The starting design is a helical minibinder of 94 residues, modelled against 2-amino-4-hydroxy-6-hydroxymethyldihydropteridine pyrophosphokinase, a folate pathway enzyme from Gammaproteobacteria. All structures and binding effects here are computed predictions, not experimental measurements.

Target sequence: MTRAYVSIGSNIEPARHVRHAVAALRERFDPLAISPVYETPAVGFDGDNFYNLVVGFDTELPPERLTEIFHAIEAEAGRRRGGKRFSARTLDIDLLTWGDTVRESPPPALPRGEILKYAFVLKPLADLAPAAVHPTAGRTYAELWHGFTGDGGLQRRDLALEG

Starting binder sequence: MVKVKIDYLAQLMLDMNEKQQAVAVYKLMKMAEKMEDEDIRDHLESRIGRFIAFNGVKPEPFTEEEVEELLPERFLEVAKEVEEEEKEEVEKKR

Here is the predicted structure of the unmutated complex.
């Protein structure tokens, strides 16, 4: 059993798509730990606000199998929508960490670089696993959040995900 | 796993400077234009869109020479693998 942390994001019907992603993951991974949901504005173009959260679970599956599952859930959510190319996300599910594994190759790369770059990833991860240690930075997520520059405009959202 | 390599391309872009990021976005957009597999193309387009949204990249055109000159060798290697594997997936479905 290995502890996995996973980010979930959406800016197209974000409440609906986040609920869908959590339900799909709960079907496969139980118990599922769920962080608070955060809302942030899109930077760089017009679009709906993003909802972001992190989930955690123990698994015997390797990173490659987890990634296949996440891609399948993403495809269900967004593949059949017509319209704009290069649009912002319908649903994004990304493996952040898989135990203490550090690797760049073979993909997926772990730990995921976005953890240290985006408040909307780091904050919910720190809420969920404050004492867990980032595998390469060697600091807890609580410590990393305390030292993080800016809050990214995060606004906590109350969204019912427990069932 | 073509989608996993697409995700890796996006990760490599996090360490690029602003000019390189713009060139990489352009390269990936041109790749998406040529893709025939709908599922793979939609995945690539989503990752391009995500990167633009979070990093404030303005899409703009570049020449092929600029792409080859400015982008890191590792990025170009993985991009070529993605193109080749997408073609293989298309061929398997024919």
């Amino acid at each position: 059993m290995t502890r996995a942390y996973v980010s979930i994001g959406s800016n197209i019907e974000p409440a609906r798509h986040v609920r869908h992603a959590v339900a799909a993951l709960r079907e496969r991974f139980d118990p599922l730990a769920i962080s608070p949901v955060y809302e942030t504005p899109a930077v760089g173009f017009d679009g709906d606000n993003f909802y972001n959260l992190v989930v955690g679970f123990d698994t015997e599956l390797p990173p490659e199998r987890l990634t296949e599952i996440f891609h399948a859930i993403e495809a269900e959510a967004g593949r059949r929508r017509g319209g704009k190319r290069f649009s912002a996300r319908t649903l994004d599910i990304d493996l952040l960490t898989w135990g203490d594994t550090v690797r760049e190759s073979p993909p997926p790369a772990l730990p995921r670089g976005e953890i240290l770059k985006y408040a909307f990833v780091l904050k919910p991860l720190a809420d969920l696993a404050p004492a867990a240690v980032h595998p390469t930075a060697g600091r807890t997520y609580a410590e990393l959040w305390h030292g993080f520059t800016g809050d990214g405009g995060l606004q906590r959202r109350d969204l019912a995900l427990e069932g | 796993m073509v989608k996993v390599k697409i995700d890796y391309l996006a990760q490599l872009m996090l360490d690029m400077n602003e000019k390189q990021q713009a060139v990489a976005v352009y390269k990936l957009m041109k790749m998406a234009e040529k893709m025939e597999d709908e599922d793979i193309r939609d995945h690539l387009e989503s990752r391009i869109g995500r990167f633009i949204a979070f990093n404030g990249v303005k899409p703009e055109p570049f020449t092929e020479e600029e792409v080859e000159e400015l982008l890191p060798e590792r990025f170009l290697e993985v991009a070529k693998e993605v193109e080749e594997e997408e073609k293989e997936e298309v061929e398997k479905k024919r």

The binder rests mainly on its first and third helices. Along helix 1, Y8 lies against target E104, P107 and A109, while L14 meets target G113, E114 and K117. On helix 3, R47 and R50 form salt bridges with target D92 and D94, and F54 sits among the target aromatics F50, Y118 and F120. Helix 2 adds M29 and A32, which lean on target F86.

Each candidate is made from the working design, meaning the best so far, and is compared with it.

## Candidate 1: E45D+F54K

Is the E45D+F54K variant worth pursuing for binding?

Result: Not for binding, which is predicted to be about unchanged. The starting design stays.

Binder D45, though shorter than glutamate, keeps the salt bridge to target R85. Binder K54 loses target F50 but still touches Y118 and F120, perhaps because lysine's long carbon stem can partly stand in for a ring.

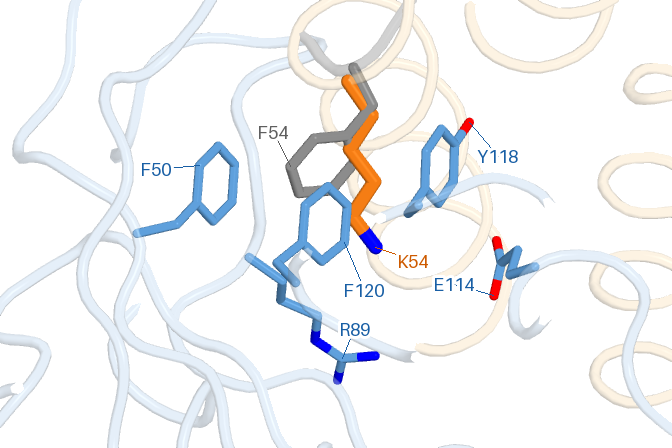
F54K near target F50, Y118 and F120, with the old side chain in gray, the new one in orange and target residues in blue. Only one of the repeated predictions is pictured each time, with dashes for its possible hydrogen bonds; a bond that most other predictions lack is treated as absent in the text.

## Candidate 2: Y8K+R50L

What is the expected effect of Y8K+R50L on binding?

Result: It is expected to diminish binding greatly, and the pair is dropped.

The replacements remove the ring lying against target P107 and A109, along with the charge that pairs with target D92 and D94. No reliable bound arrangement emerges, so the new contacts are unknown, and neither replacement can be blamed alone.

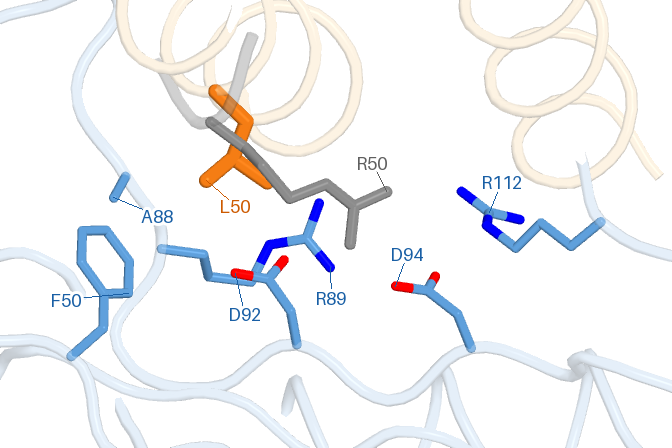
R50L beside target D92, D94 and R112.

## Candidate 3: L14V+E38D

Will L14V+E38D let the binder engage the target more strongly?

Result: No, about as strongly in the prediction. Neither replacement is kept.

The smaller V14 gives up target G113 but still touches E114 and K117. Its hydrogen bond to target K117 survives, since it comes from the binder backbone. In helix 3, E38 only grazes target R80, so D38 has little to lose by falling out of contact.

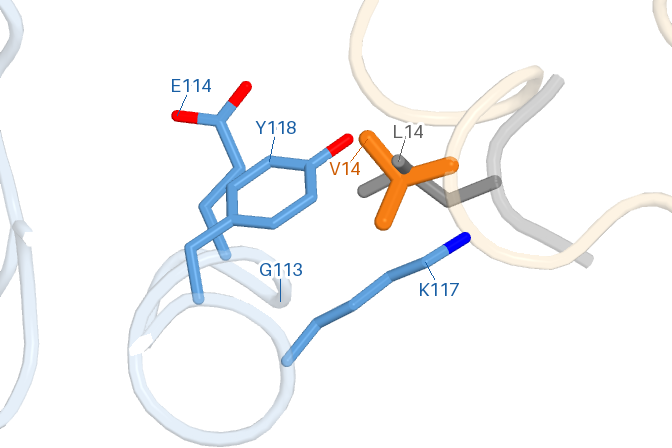
L14V with target G113, E114, K117 and Y118.

## Candidate 4: K27A

Does K27A leave binding better or worse than in the working design?

Result: Neither; modelled binding looks about equal, and K27 stays.

This helix 2 position has no lasting contact with the target as either lysine or alanine, which probably explains why trimming it matters so little.

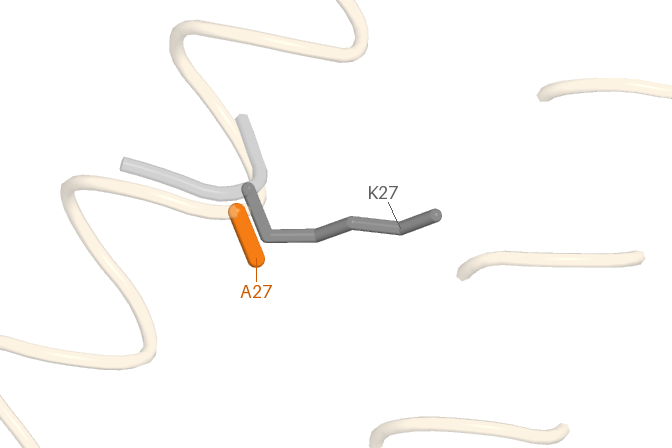
K27A, with no target residue close enough to draw.

## Candidate 5: R50E

Does the claim that R50E improves on the working design hold up?

Result: No, predicted binding is about equal, so R50 is retained.

Reversing the charge removes the salt bridges to target D92 and D94 and puts an acid near D92, which sounds costly. However, binder R50 also sits close to the like-charged target R112, and with E50 in its place, binder D7 forms a salt bridge to that arginine. The gains and losses may roughly cancel.

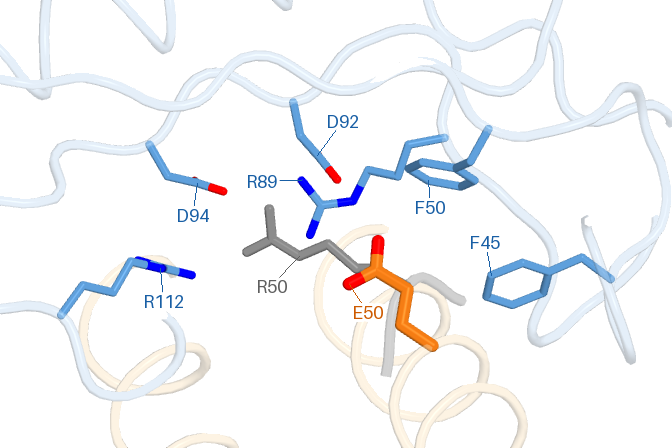
R50E near target R89, D92, D94 and R112.

## Candidate 6: F54I

Is the F54I variant a weaker or stronger partner for the target?

Result: Stronger, according to the prediction. F54I enters the working design.

Isoleucine keeps the contacts with target Y118 and F120 but loses F50 in this model, and binder Q11 loses its hydrogen bond to target E114. Those losses do not explain a gain. Possibly a compact, branched hydrophobic group fits against the target's rings more comfortably than another ring does.

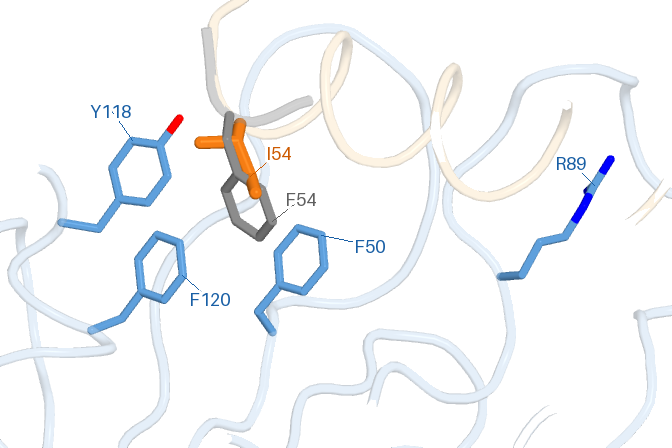
F54I among target F50, Y118 and F120.

## Candidate 7: D42N

Is D42N worth taking forward for binding?

Result: No, computed binding is essentially unchanged, and D42 stays.

In helix 3, D42 forms a salt bridge with target R79. Neutral asparagine gives this up and merely brushes target R89. Salt bridges often contribute little when water competes for the charges, which may be the case here.

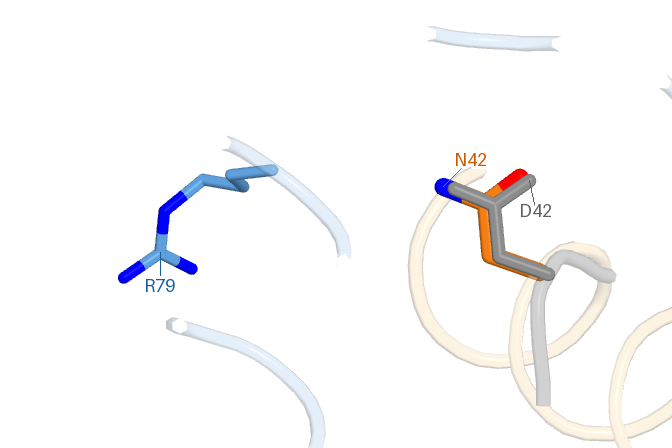
D42N beside target R79.

## Candidate 8: V4Q+Q11E

How is V4Q+Q11E expected to affect binding?

Result: It is expected to enhance binding. Both replacements join F54I in the working design.

Binder V4 rests against target T67, P107 and P108. Glutamine leaves the prolines, stays on T67 and uses its longer, polar side chain to hydrogen bond with the backbone of target E64. Further along helix 1, E11 keeps the hydrogen bond to the backbone of target G113, while its packing moves from target R112 to A109. The new hydrogen bond is a plausible benefit, but the two replacements cannot be credited separately.

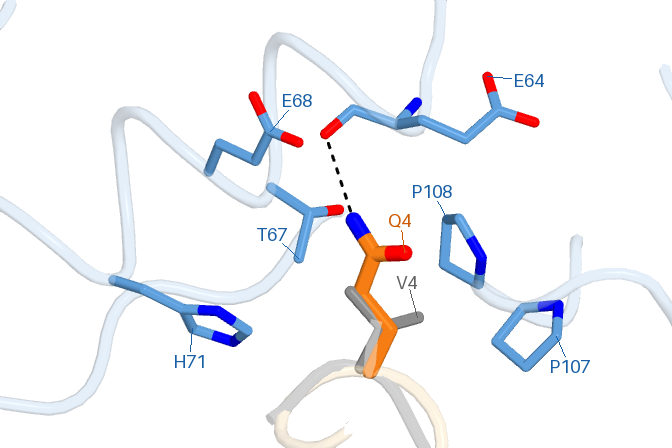
V4Q with target E64, T67, P107 and P108.

## Candidate 9: A53S

Will A53S give the binder a stronger hold on the target?

Result: No, the modelled hold is about as strong. A53 remains.

Both residues touch target F50 and make a backbone-to-backbone hydrogen bond with target V43. That bond needs no particular side chain, and serine appears small enough to leave it undisturbed. A new salt bridge between binder D15 and target K117 brings no evident benefit.

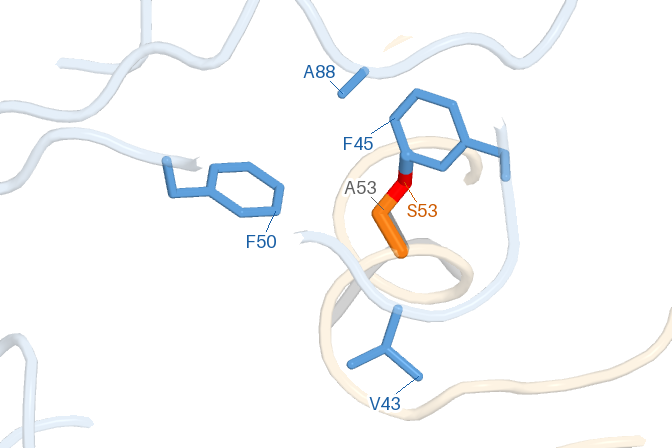
A53S near target V43, F45 and F50.

## Candidate 10: K3H+I52Y

Is binding better or worse with K3H+I52Y?

Result: Far worse, in the prediction. Both replacements are discarded.

Binder K3 lies against target H71, whereas H3 finds no steady partner. Binder position 52 has none before or after in this comparison. The whole binder shifts, and helix 1 loses its hydrogen bonds from D7 to target H71 and from Y8 to target E104. Either the loss of the lysine or the bulk of the tyrosine could be responsible.

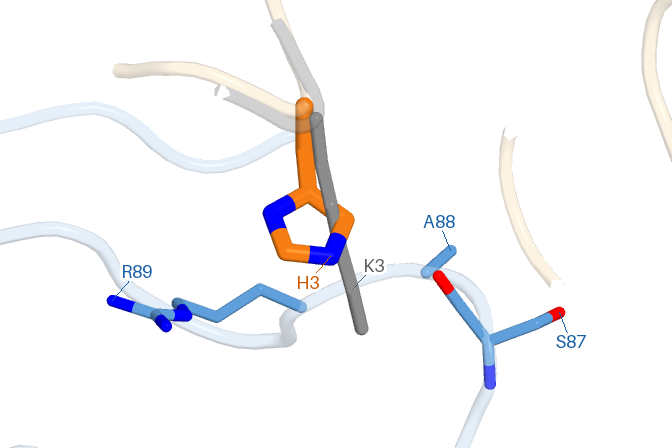
K3H with target S87, A88 and R89, the old binder laid onto the new pose.

## Candidate 11: D7L+I54E

Is it fair to call D7L+I54E a better binder than the working design?

Result: No, it is predicted to bind worse and is set aside.

Leucine cannot make the hydrogen bond from binder D7 to target H71, and a charged glutamate is probably a poor match for target Y118 and F120. The binder adopts a different pose, with L7 against target F50 and E54 just grazing target G44. With both helices altered at once, the cause cannot be isolated.

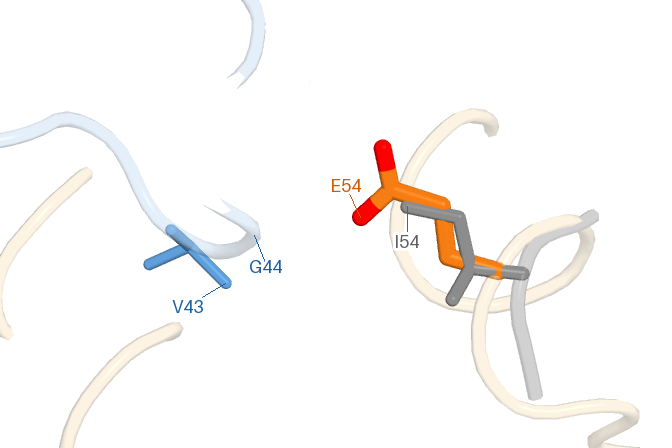
I54E with target V43 and G44, the old binder laid onto the new pose.

## Candidate 12: Y26F

Does Y26F make the binder a weaker or stronger partner?

Result: Apparently neither, as modelled, so Y26 stays.

The replacement removes a hydroxyl from a ring in helix 2. Neither ring makes sustained contact with the target, so an unchanged outcome is unsurprising.

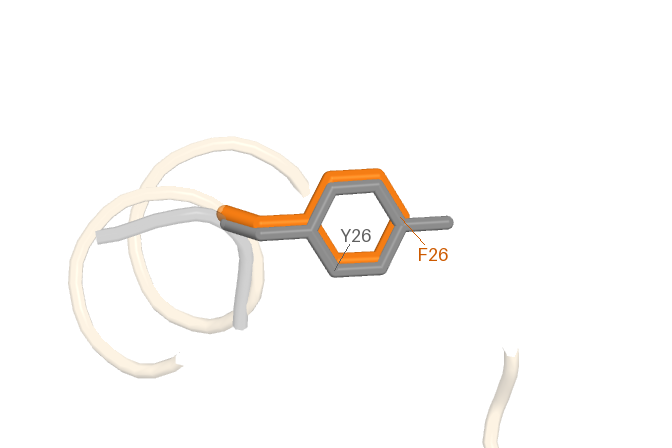
Y26F, with no target residue near enough to show.

## Candidate 13: Y8L+L14W

Is Y8L+L14W worth pursuing for binding?

Result: No, it is predicted to bind far worse, and neither replacement is kept.

In the working design, Y8 hydrogen bonds to target E104 and lies against P107 and A109, while L14 fits against target G113, E114 and Y118. The variant cannot be placed on the target with confidence. Tryptophan may be too large for its site, or leucine a poor substitute for the flat ring. Candidate 2 also removes that ring and loses its pose, which is suggestive, but each includes a second replacement.

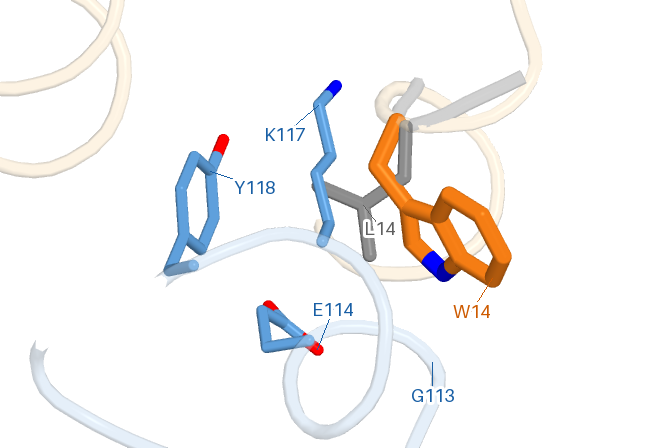
L14W beside target G113, E114, K117 and Y118.

## Candidate 14: Y8F

What effect on binding should we expect from Y8F?

Result: It is expected to have essentially none. Y8 is retained.

Phenylalanine loses the hydrogen bond to target E104 but still lies against E104, P107 and A109. The hydroxyl therefore looks dispensable, and whatever this position contributes probably comes from the ring.

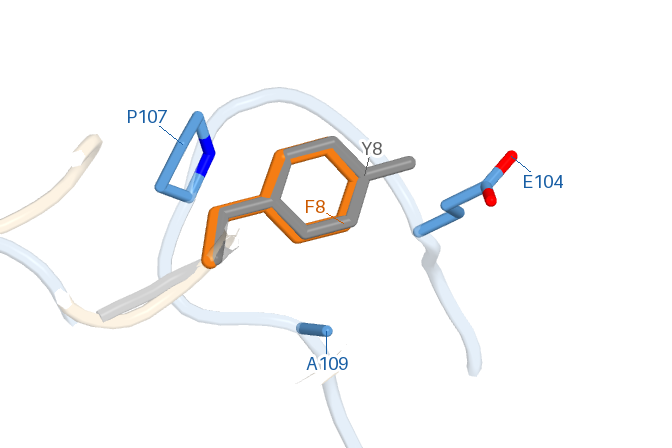
Y8F against target E104, P107 and A109.

## Candidate 15: A10P

Will A10P let the binder engage the target more strongly?

Result: Yes, far more strongly in the prediction. A10P joins V4Q, Q11E and F54I in the working design.

Neither alanine nor proline makes steady contact with the target, but the neighbors rearrange. Binder K5 now touches target P107, and the backbone of binder D7 hydrogen bonds to target R112, although D7 also nears the like-charged target D94. Meanwhile Y8 leaves target P107, E11 leaves target A109, and R50 loses its salt bridge to target D94.

Proline restricts the backbone and lacks the amide hydrogen a regular helix uses, so it often bends or breaks one. Here it may reshape helix 1 to suit the target, though the contacts alone do not explain so large a gain.

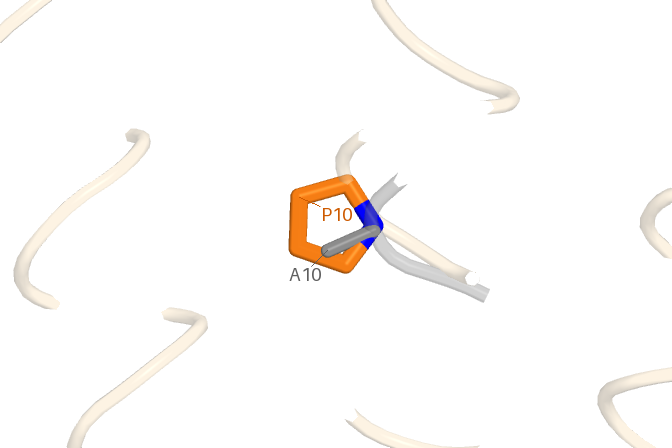
A10P, with no target residue close enough to draw.

## Candidate 16: I54M

Does I54M leave the binder holding the target better or worse?

Result: Worse, by prediction, so I54 stays.

In the current working design, I54 touches target F50, Y118 and F120. Methionine keeps only F120, and binder E11 loses a hydrogen bond to the backbone of target E114. The return of the salt bridge from binder R50 to target D94 does not compensate. Both side chains are hydrophobic, so shape probably matters, with flexible, unbranched methionine filling the site less well.

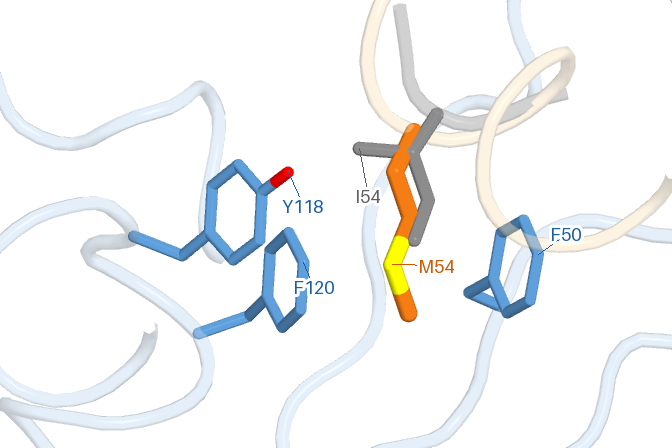
I54M among target F50, Y118 and F120.

## Candidate 17: K5R

Should we agree that K5R makes a better binder than the working design?

Result: No, computed binding is about equal, and K5 remains.

Arginine rests against target P107 just as lysine does, and its charged tip gains no salt bridge. Hydrogen bonds from binder D7 to target R112 and from E11 to target E114 drop away at no clear cost, suggesting that neither is decisive.

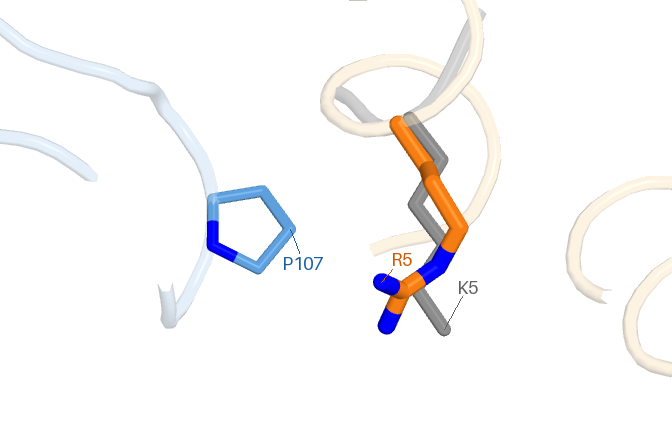
K5R beside target P107.

## Candidate 18: R74K

Is the R74K variant a weaker or stronger partner for the target?

Result: Neither, the prediction suggests. R74 is kept.

From helix 5, R74 forms a salt bridge with target E104. The shorter lysine carries the same charge but makes no lasting contact, so this bridge seems to add little.

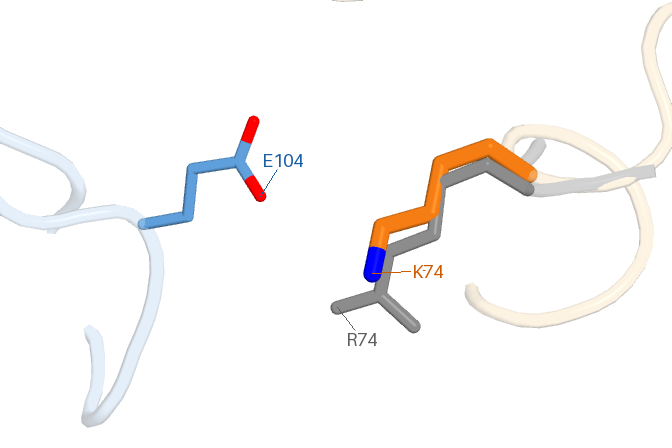
R74K near target E104.

## What this target wants from a binder

The best design overall is V4Q+A10P+Q11E+F54I. It is predicted to bind far better than the starting design, and its interface is modelled with confidence.

Final binder sequence: MVKQKIDYLPELMLDMNEKQQAVAVYKLMKMAEKMEDEDIRDHLESRIGRFIAINGVKPEPFTEEEVEELLPERFLEVAKEVEEEEKEEVEKKR

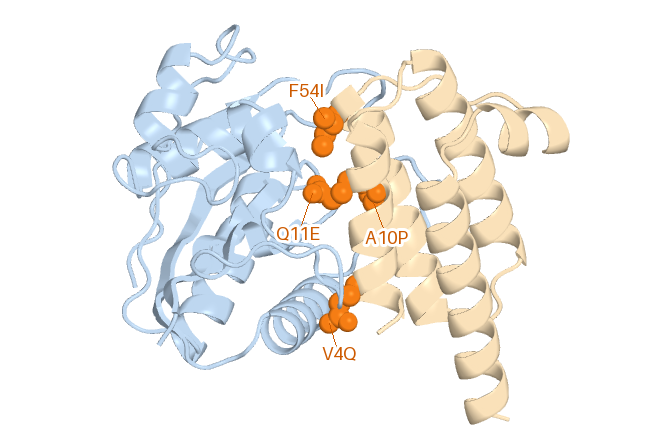
The whole final complex, with the target in pale blue, the binder in pale orange and side chains that differ from the start as orange spheres.

On binder helix 1, the predictions favor proline at position 10, which gives the largest improvement without any steady contact of its own. They also favor Q4 and E11 as a pair. In the final model, Q4 hydrogen bonds to target E64 and T67, while E11 pairs with target R112 and bonds to the backbone of G113 and E114. Position 8 appears to want an aromatic ring, with or without a hydroxyl, and position 14 seems suited to a modest aliphatic side chain such as leucine or valine.

On binder helix 3, the predictions favor isoleucine at position 54, against target F50, Y118 and F120, over either phenylalanine or methionine. A small residue at position 53 preserves the backbone bond to target V43, and either acid at position 45 pairs with target R85. Binder R47 meets target E74, D92 and D94, and binder M29, A32 and I48 cover target F86, though no candidate tests these positions. The salt bridges from binder positions 42, 50 and 74 can each be given up with little predicted effect.

The predictions disfavor Y8K+R50L, Y8L+L14W, K3H+I52Y and D7L+I54E. Each removes a helix 1 side chain that meets target H71 or the patch around target E104 and A109, and each unsettles the pose. Because all are paired replacements, the individual causes remain uncertain, but the designs with the best predicted binding keep those helix 1 contacts.